Interviewer: The starting design is a nanobody against the sulfur reduction protein DsrE from Pseudomonadota, with both chains numbered sequentially.

Target: MILFILNNQPYDGSDKTYNALRLIKNVHQKGEEVNVFLMSDAVDLAREATQKPDFYDYDLVAMLKALYDDGADLKVCGTCMARCGINKNQPYFSDDVKGTMDILGDWTIAATKVVTF

Nanobody: QVQLVESGGGLVQAGGSLRLSCAASGRTISDYYVGWFRQAPGKERESVAAIRMRSGYAHYADSVKGRFTISRDNSKNTVYLQMNSLKPEDTAVYYCAAAQYTAFDYLPLWQYWGQGTQVTVSS

A model of the two together, with the target as the first chain:
Amino acid sequence: MILFILNNQPYDGSDKTYNALRLIKNVHQKGEEVNVFLMSDAVDLAREATQKPDFYDYDLVAMLKALYDDGADLKVCGTCMARCGINKNQPYFSDDVKGTMDILGDWTIAATKVVTF
Amino acid sequence: QVQLVESGGGLVQAGGSLRLSCAASGRTISDYYVGWFRQAPGKERESVAAIRMRSGYAHYADSVKGRFTISRDNSKNTVYLQMNSLKPEDTAVYYCAAAQYTAFDYLPLWQYWGQGTQVTVSS
Repeated sequence: MILFILNNQPYDGSDKTYNALRLIKNVHQKGEEVNVFLMSDAVDLAREATQKPDFYDYDLVAMLKALYDDGADLKVCGTCMARCGINKNQPYFSDDVKGTMDILGDWTIAATKVVTF
Repeated sequence: QVQLVESGGGLVQAGGSLRLSCAASGRTISDYYVGWFRQAPGKERESVAAIRMRSGYAHYADSVKGRFTISRDNSKNTVYLQMNSLKPEDTAVYYCAAAQYTAFDYLPLWQYWGQGTQVTVSS
């Protein structure tokens, strides 16, 4: 299993989140098991309130949802809900994605590779 | 609490087929991963296949890819393993397991386990 930890605000003026999602998709399509953990300001990526800005070409929330629906496992830091992102206290798009430090710890130990963005 | 009961094991000749079933009870497993694992005598338990019950996305060990198919029926709270082109090396006790989050090859994350069903493939 390859663990991806995302830390950066989506739509922060960089392609960091877009490039992370492209790599996750590519690795997943090669048959590798991928697990994605969102923490810090990256938790906005799992929020329905997060909107694509008009000048950006990619809907990053939709890209994440497509990976989740295609079988990539996704957890999002629960304690970050009130503390992180632009859309503080807005719900994650599903209750079953709520994650904990215990889940992140278990995934970190189980992973053959850990990649952070 | 989730309880898992395997069925469908038995004796089969090499090249033959078997279909295993894993029935879950105690609660609905629609938001769980369900996996099949096997253990041959004197060997460690290994991952065979797993399915995400919500989406139907499946993962397979390289040794069974193209021969085995995992499937689910959420209405029956049941998971199946169709095993085709069976080899003597497939002889093992087969276990069903369930988890809310997983790493396919990392057995400690699998929370609930069945009792196992014996599969024997004769040459």

How does it sit?

Designer: All structures and outcomes here are computed, not measured. In CDR3, the backbone of T102 and F104 hydrogen-bonds to target N35, W107 and E33, while Y101 rests against a target helix. CDR2 reaches target H28, Y68 and D96, and Y33 in CDR1 meets target D73. Each round is compared with the parent sequence, the best design so far.

Interviewer: Is binding impaired by T102→S?

Designer: Yes, in the prediction. Serine keeps the backbone bonds and adds bonds to target E33 and D73, but neighbouring A103 loses target M1. Extra hydrogen bonds need not help, perhaps because polar groups must shed water to form them.

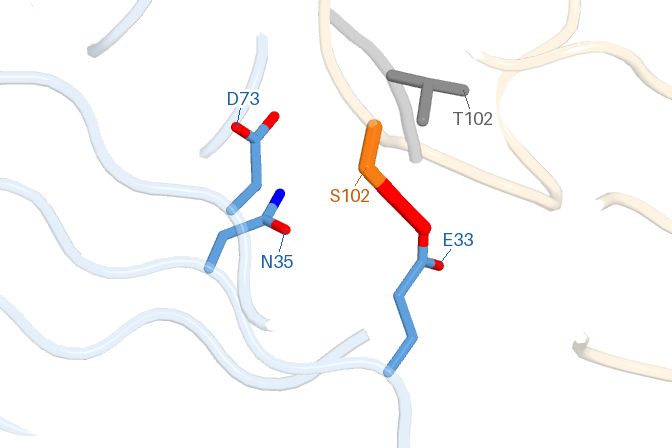
T102→S near target E33, N35 and D73, with the old side chain gray, the new orange and target residues blue. Here and below, any dashes link polar atoms that lie close in one sampled model; a bond that most other predictions lack is treated as absent in the text.

Interviewer: Briefly, how does F104→L/Y106→H change binding?

Designer: It erodes predicted binding. In the parent sequence, F104 bonds to target E33 through its backbone and Y106 leans on target A110. The variant cannot be placed reliably, and either replacement could be responsible.

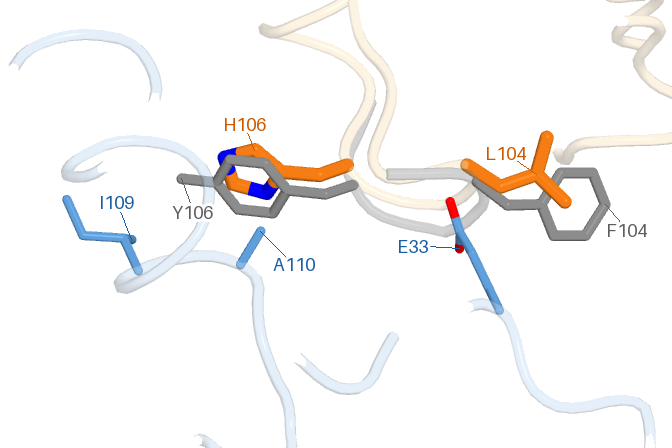
F104→L/Y106→H with target E33, I109 and A110.

Interviewer: My colleague thinks T102→I binds more poorly than the parent sequence. Is that true?

Designer: No, it is predicted to bind more strongly, and I102 is carried forward. The backbone bonds to target N35 and W107 are unchanged, so contacts don't explain the gain. A larger nonpolar side chain may simply fit better.

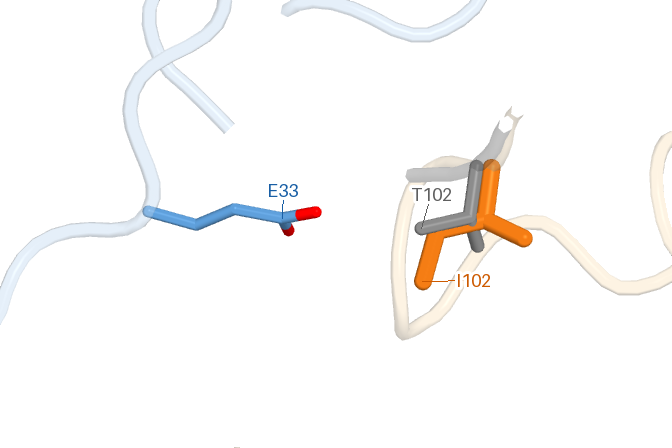
T102→I beside target E33.

Interviewer: Does A103→Y, next along CDR3, impair binding?

Designer: Yes, severely in the model. Alanine's methyl group nestles against target M1, whereas tyrosine leaves no dependable binding position. The ring probably lacks room.

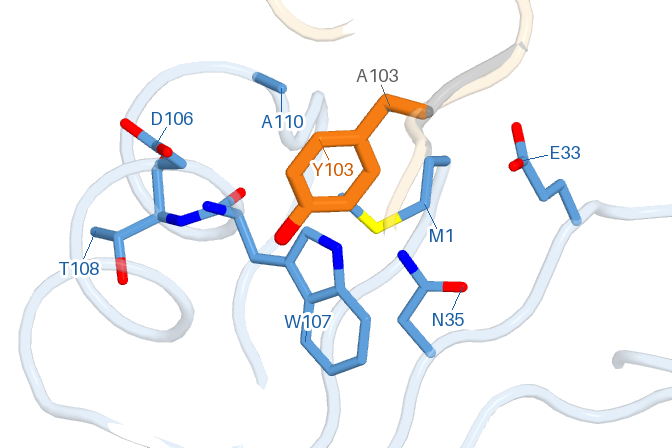
A103→Y overlaid on the earlier pose, near target M1, E33 and W107.

Interviewer: What does Y33→H in CDR1 do?

Designer: It leaves predicted binding about as is, so the parent sequence stays. Histidine keeps the hydrogen bond to target D73 with less surface contact. Binder R52 loses its bond to target Y68, and binder H59 leaves target E33, at little apparent cost.

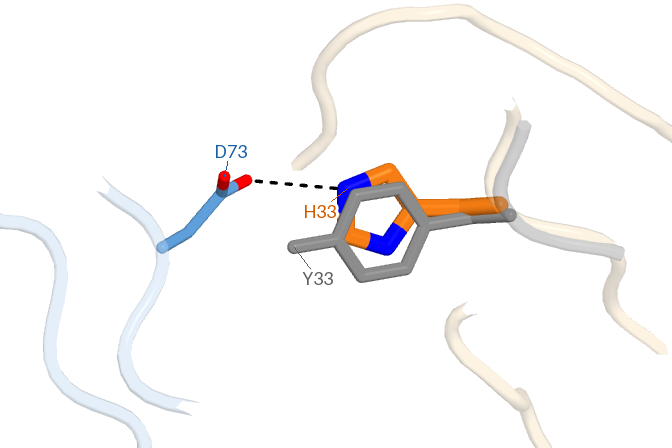
Y33→H beside target D73.

Interviewer: My colleague expects weaker binding from I102→V. Do you agree?

Designer: Yes, the prediction is far weaker. The backbone bond to target N35 survives, but the one to W107 goes, as does a salt bridge from binder R52 to target D73. Removing one carbon may be enough to reseat the loop.

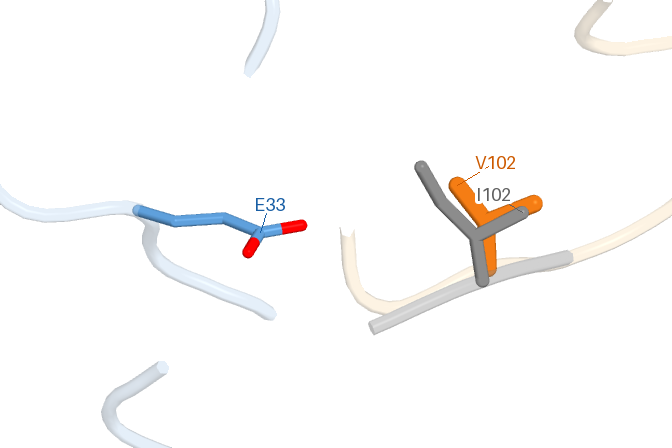
I102→V beside target E33.

Interviewer: Is binding hurt by Y57→K in CDR2?

Designer: Yes, badly, the model says. Tyrosine hydrogen-bonds to target H28 and covers D70 and G71. Lysine might seem suited to this acidic region, but it lacks a flat face, and the complex becomes uncertain.

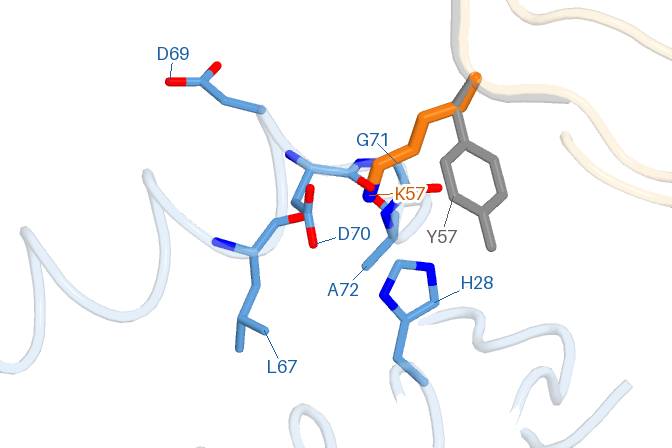
Y57→K overlaid on the earlier pose, near target H28, D70 and G71.

Interviewer: What about I102→Q?

Designer: Predicted binding falls sharply. Isoleucine's backbone bonds to target N35 and W107 give way to an unreliable fit. A long polar side chain may be hard to accommodate against the target's strands.

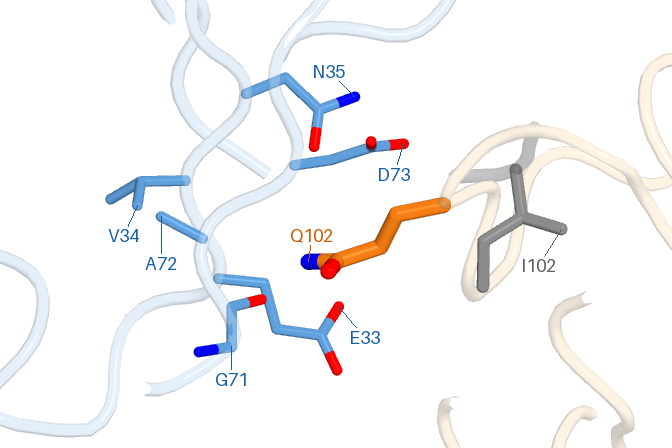
I102→Q among target E33, V34, N35 and D73.

Interviewer: Is my colleague right to expect poorer binding from A103→M?

Designer: Yes, far poorer in the prediction, with no trustworthy placement. Methionine is flexible and nonpolar, yet fares like tyrosine, suggesting that alanine's spot beside target M1 is tight.

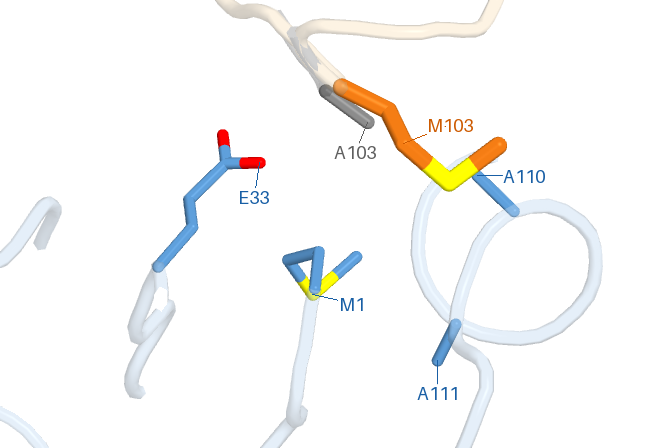
A103→M overlaid on the earlier pose, near target M1, E33 and A110.

Interviewer: Is binding impaired by Y101→I?

Designer: Greatly, as modelled, and the docking becomes doubtful. Tyrosine lies against target I103, D106 and W107 and hydrogen-bonds to that aspartate. Isoleucine offers neither the broad ring nor the hydroxyl, which probably accounts for the loss.

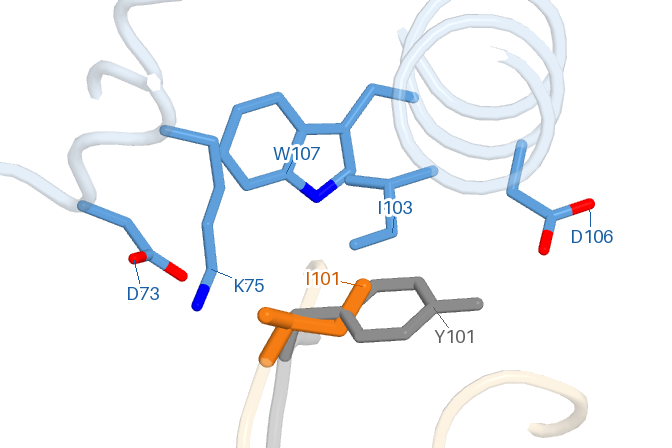
Y101→I facing target I103, D106 and W107.

Interviewer: How does Y57→A change things?

Designer: It drastically erodes predicted binding, leaving no convincing arrangement. A methyl group cannot replace tyrosine's reach across target H28, D70 and G71, so lysine's charge is unlikely to be the whole problem here.

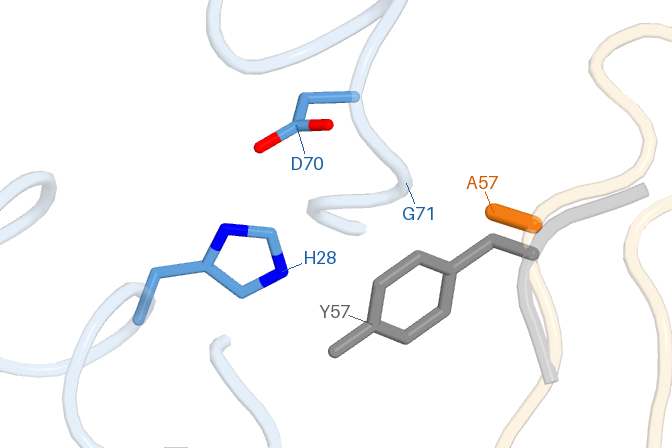
Y57→A with target H28, D70 and G71.

Interviewer: My colleague suspects Y57→T/Q100→D binds more poorly. Your opinion?

Designer: The prediction agrees by a wide margin, and gives no firm binding position. The ring against target H28 is gone, while Q100 in CDR3, which only grazes target K75, becomes acidic. Losing the ring could suffice, but this pair cannot separate the effects.

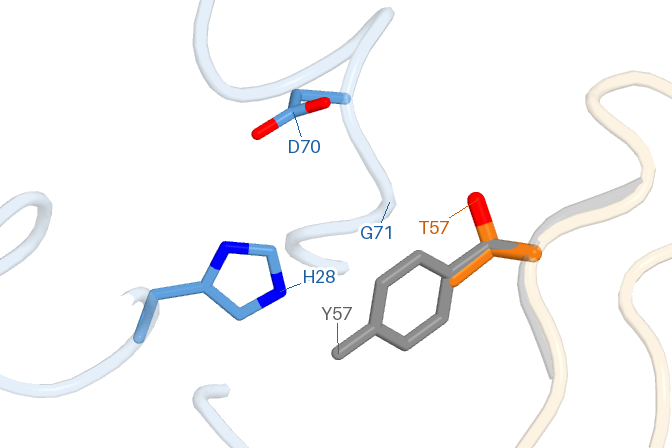
Y57→T overlaid on the earlier pose, near target H28, D70 and G71.

Interviewer: Does Y33→H/Y57→W impair binding?

Designer: Not at all: predicted binding is enhanced, and both enter the parent sequence. Tryptophan keeps the bond to target H28 and contact with G71, trading D70 for E32 and E33. Binder H33 holds target D73, while binder R52 gains target G71 and releases Y68. Since Y33→H alone is neutral, the broader ring probably supplies the gain.

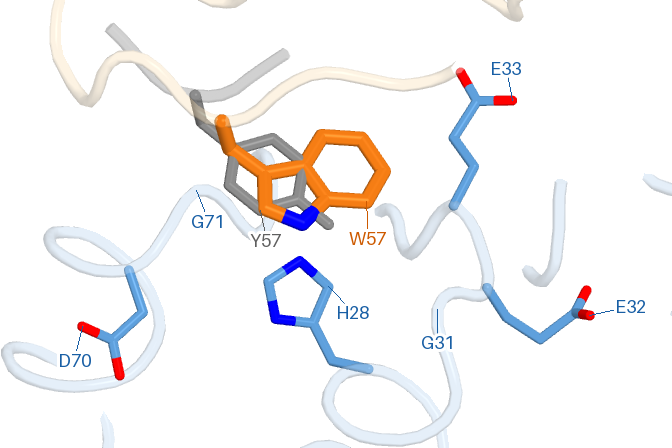
Y57→W with target H28, E32, E33 and G71.

Interviewer: Briefly, what does S55→T in CDR2 do?

Designer: Predicted binding hardly changes, so serine stays. Serine skims target D69, D70 and G71, and threonine sits more snugly against D69 and G71. That extra contact apparently counts for little.

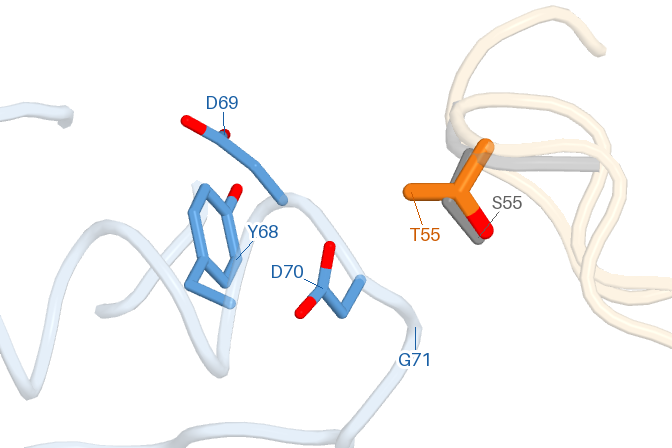
S55→T near target D69, D70 and G71.

Interviewer: Would Y101→W/F104→P bind more poorly, as my colleague thinks?

Designer: Yes, far more poorly in the model, which cannot settle on a complex. Tryptophan removes the hydroxyl facing target D106. Proline has no backbone NH and constrains the loop where F104 bonds to target E33. Either could be to blame.

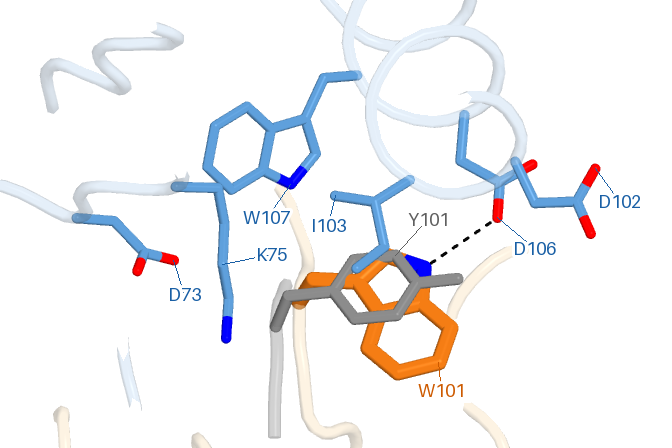
Y101→W near target I103, D106 and W107.

Interviewer: Is binding impaired by Q100→L?

Designer: No, predicted binding is preserved, and the parent sequence stands. Glutamine only brushes target D73 and K75, and leucine only K75, so this position looks peripheral.

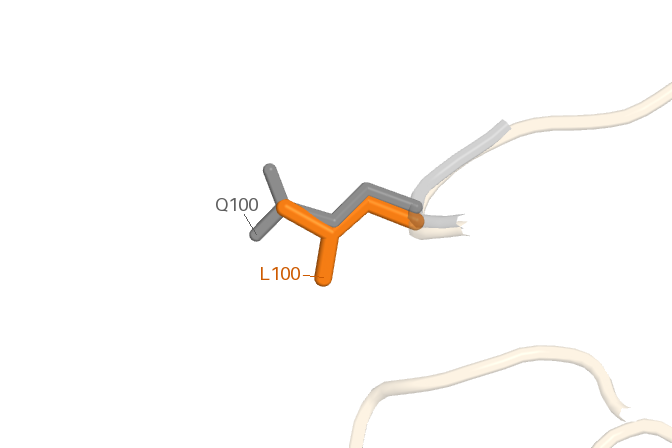
Q100→L, with no target residue close enough to draw.

Interviewer: How does R52→Q/S55→A in CDR2 affect binding?

Designer: It erodes predicted binding. Arginine contacts target G71 and D73 and bonds to the A72 backbone. Glutamine bonds to G71 and D73 instead, while alanine, like serine, stays marginal. Despite new contacts from binder R54 and W57, I102 loses its bond to target W107. Removing a positive charge from this acidic interface may matter, but neither replacement is tested alone.

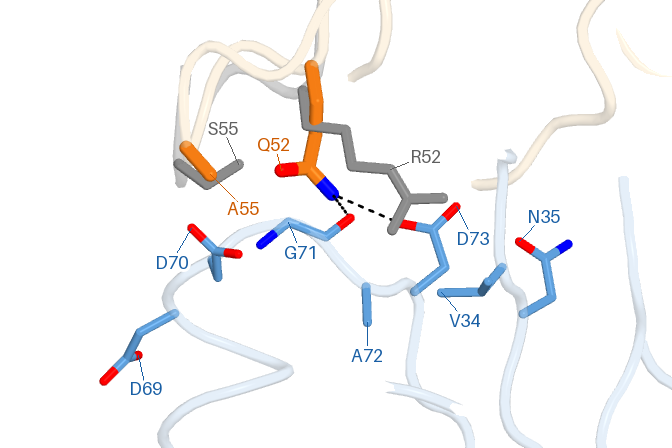
R52→Q/S55→A near target D69, G71, A72 and D73.

Interviewer: My colleague expects W57→S to bind more poorly. Is that so?

Designer: Yes, by the prediction. Tryptophan spans target H28, E32, E33 and G71, while serine scarcely reaches D70 and G71. Again, this patch seems to want a ring.

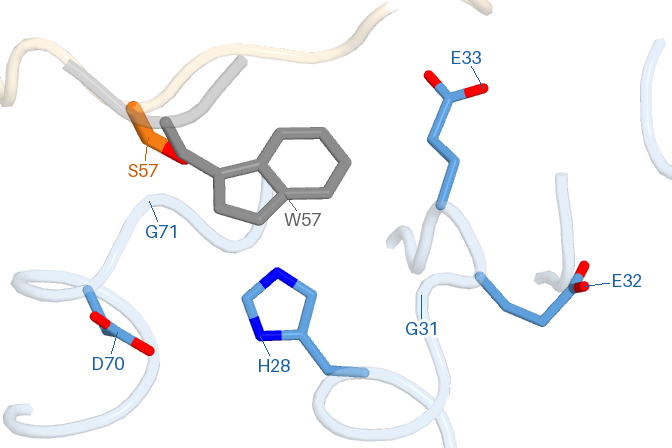
W57→S with target H28, E32, E33 and G71.

Interviewer: Is binding impaired by D31→S in CDR1?

Designer: No, the model shows it enhanced, and S31 is kept. Binder D31 sits near target D96, so neutral serine probably relieves repulsion while making almost no contact itself. Binder R52 also gives up the target A72 backbone and gains a salt bridge with E33.

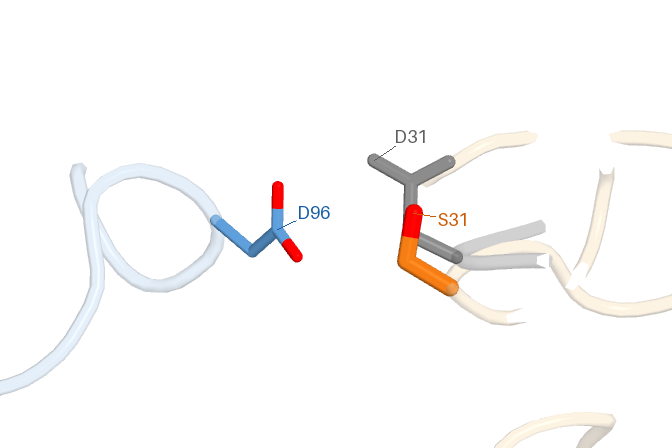
D31→S near target D96.

Interviewer: Which design comes out best overall?

Designer: The one carrying D31→S/Y33→H/Y57→W/T102→I. It is predicted to bind far better than the start, with a confidently modelled interface.

Final sequence: QVQLVESGGGLVQAGGSLRLSCAASGRTISSYHVGWFRQAPGKERESVAAIRMRSGWAHYADSVKGRFTISRDNSKNTVYLQMNSLKPEDTAVYYCAAAQYIAFDYLPLWQYWGQGTQVTVSS

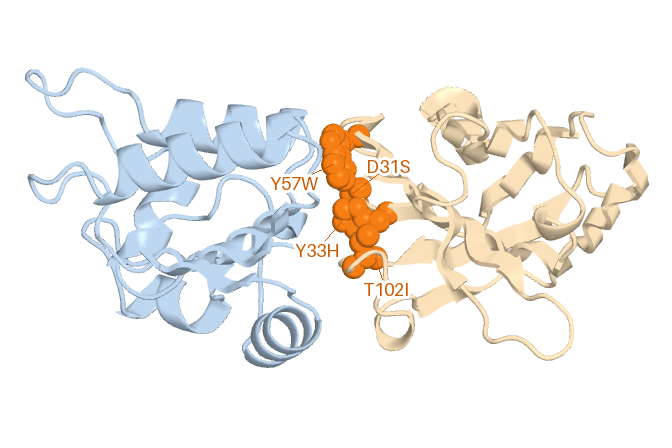
The final complex, with the target pale blue, the binder pale orange and side chains that differ from the start as orange spheres.

Interviewer: What does this target want from a binder?

Designer: The predictions favor a CDR3 whose backbone bonds to target E33, N35 and W107. That goes with tyrosine at binder position 101 against the helix, isoleucine specifically at 102, and a small alanine at 103 beside target M1. Binder F104 and Y106 are worth retaining, though they are only ever changed in pairs.

In CDR2, they favor a large aromatic at 57, preferably tryptophan, against target H28. The final model also has binder R52 and R54 pairing with target E33 and D96. At binder position 33, histidine or tyrosine can bond to target D73, while 55 and 100 tolerate some change.

They disfavor an acid at binder position 31, bulk at 103, losing the ring at 57 or 101, and assuming that more hydrogen bonds make a better design.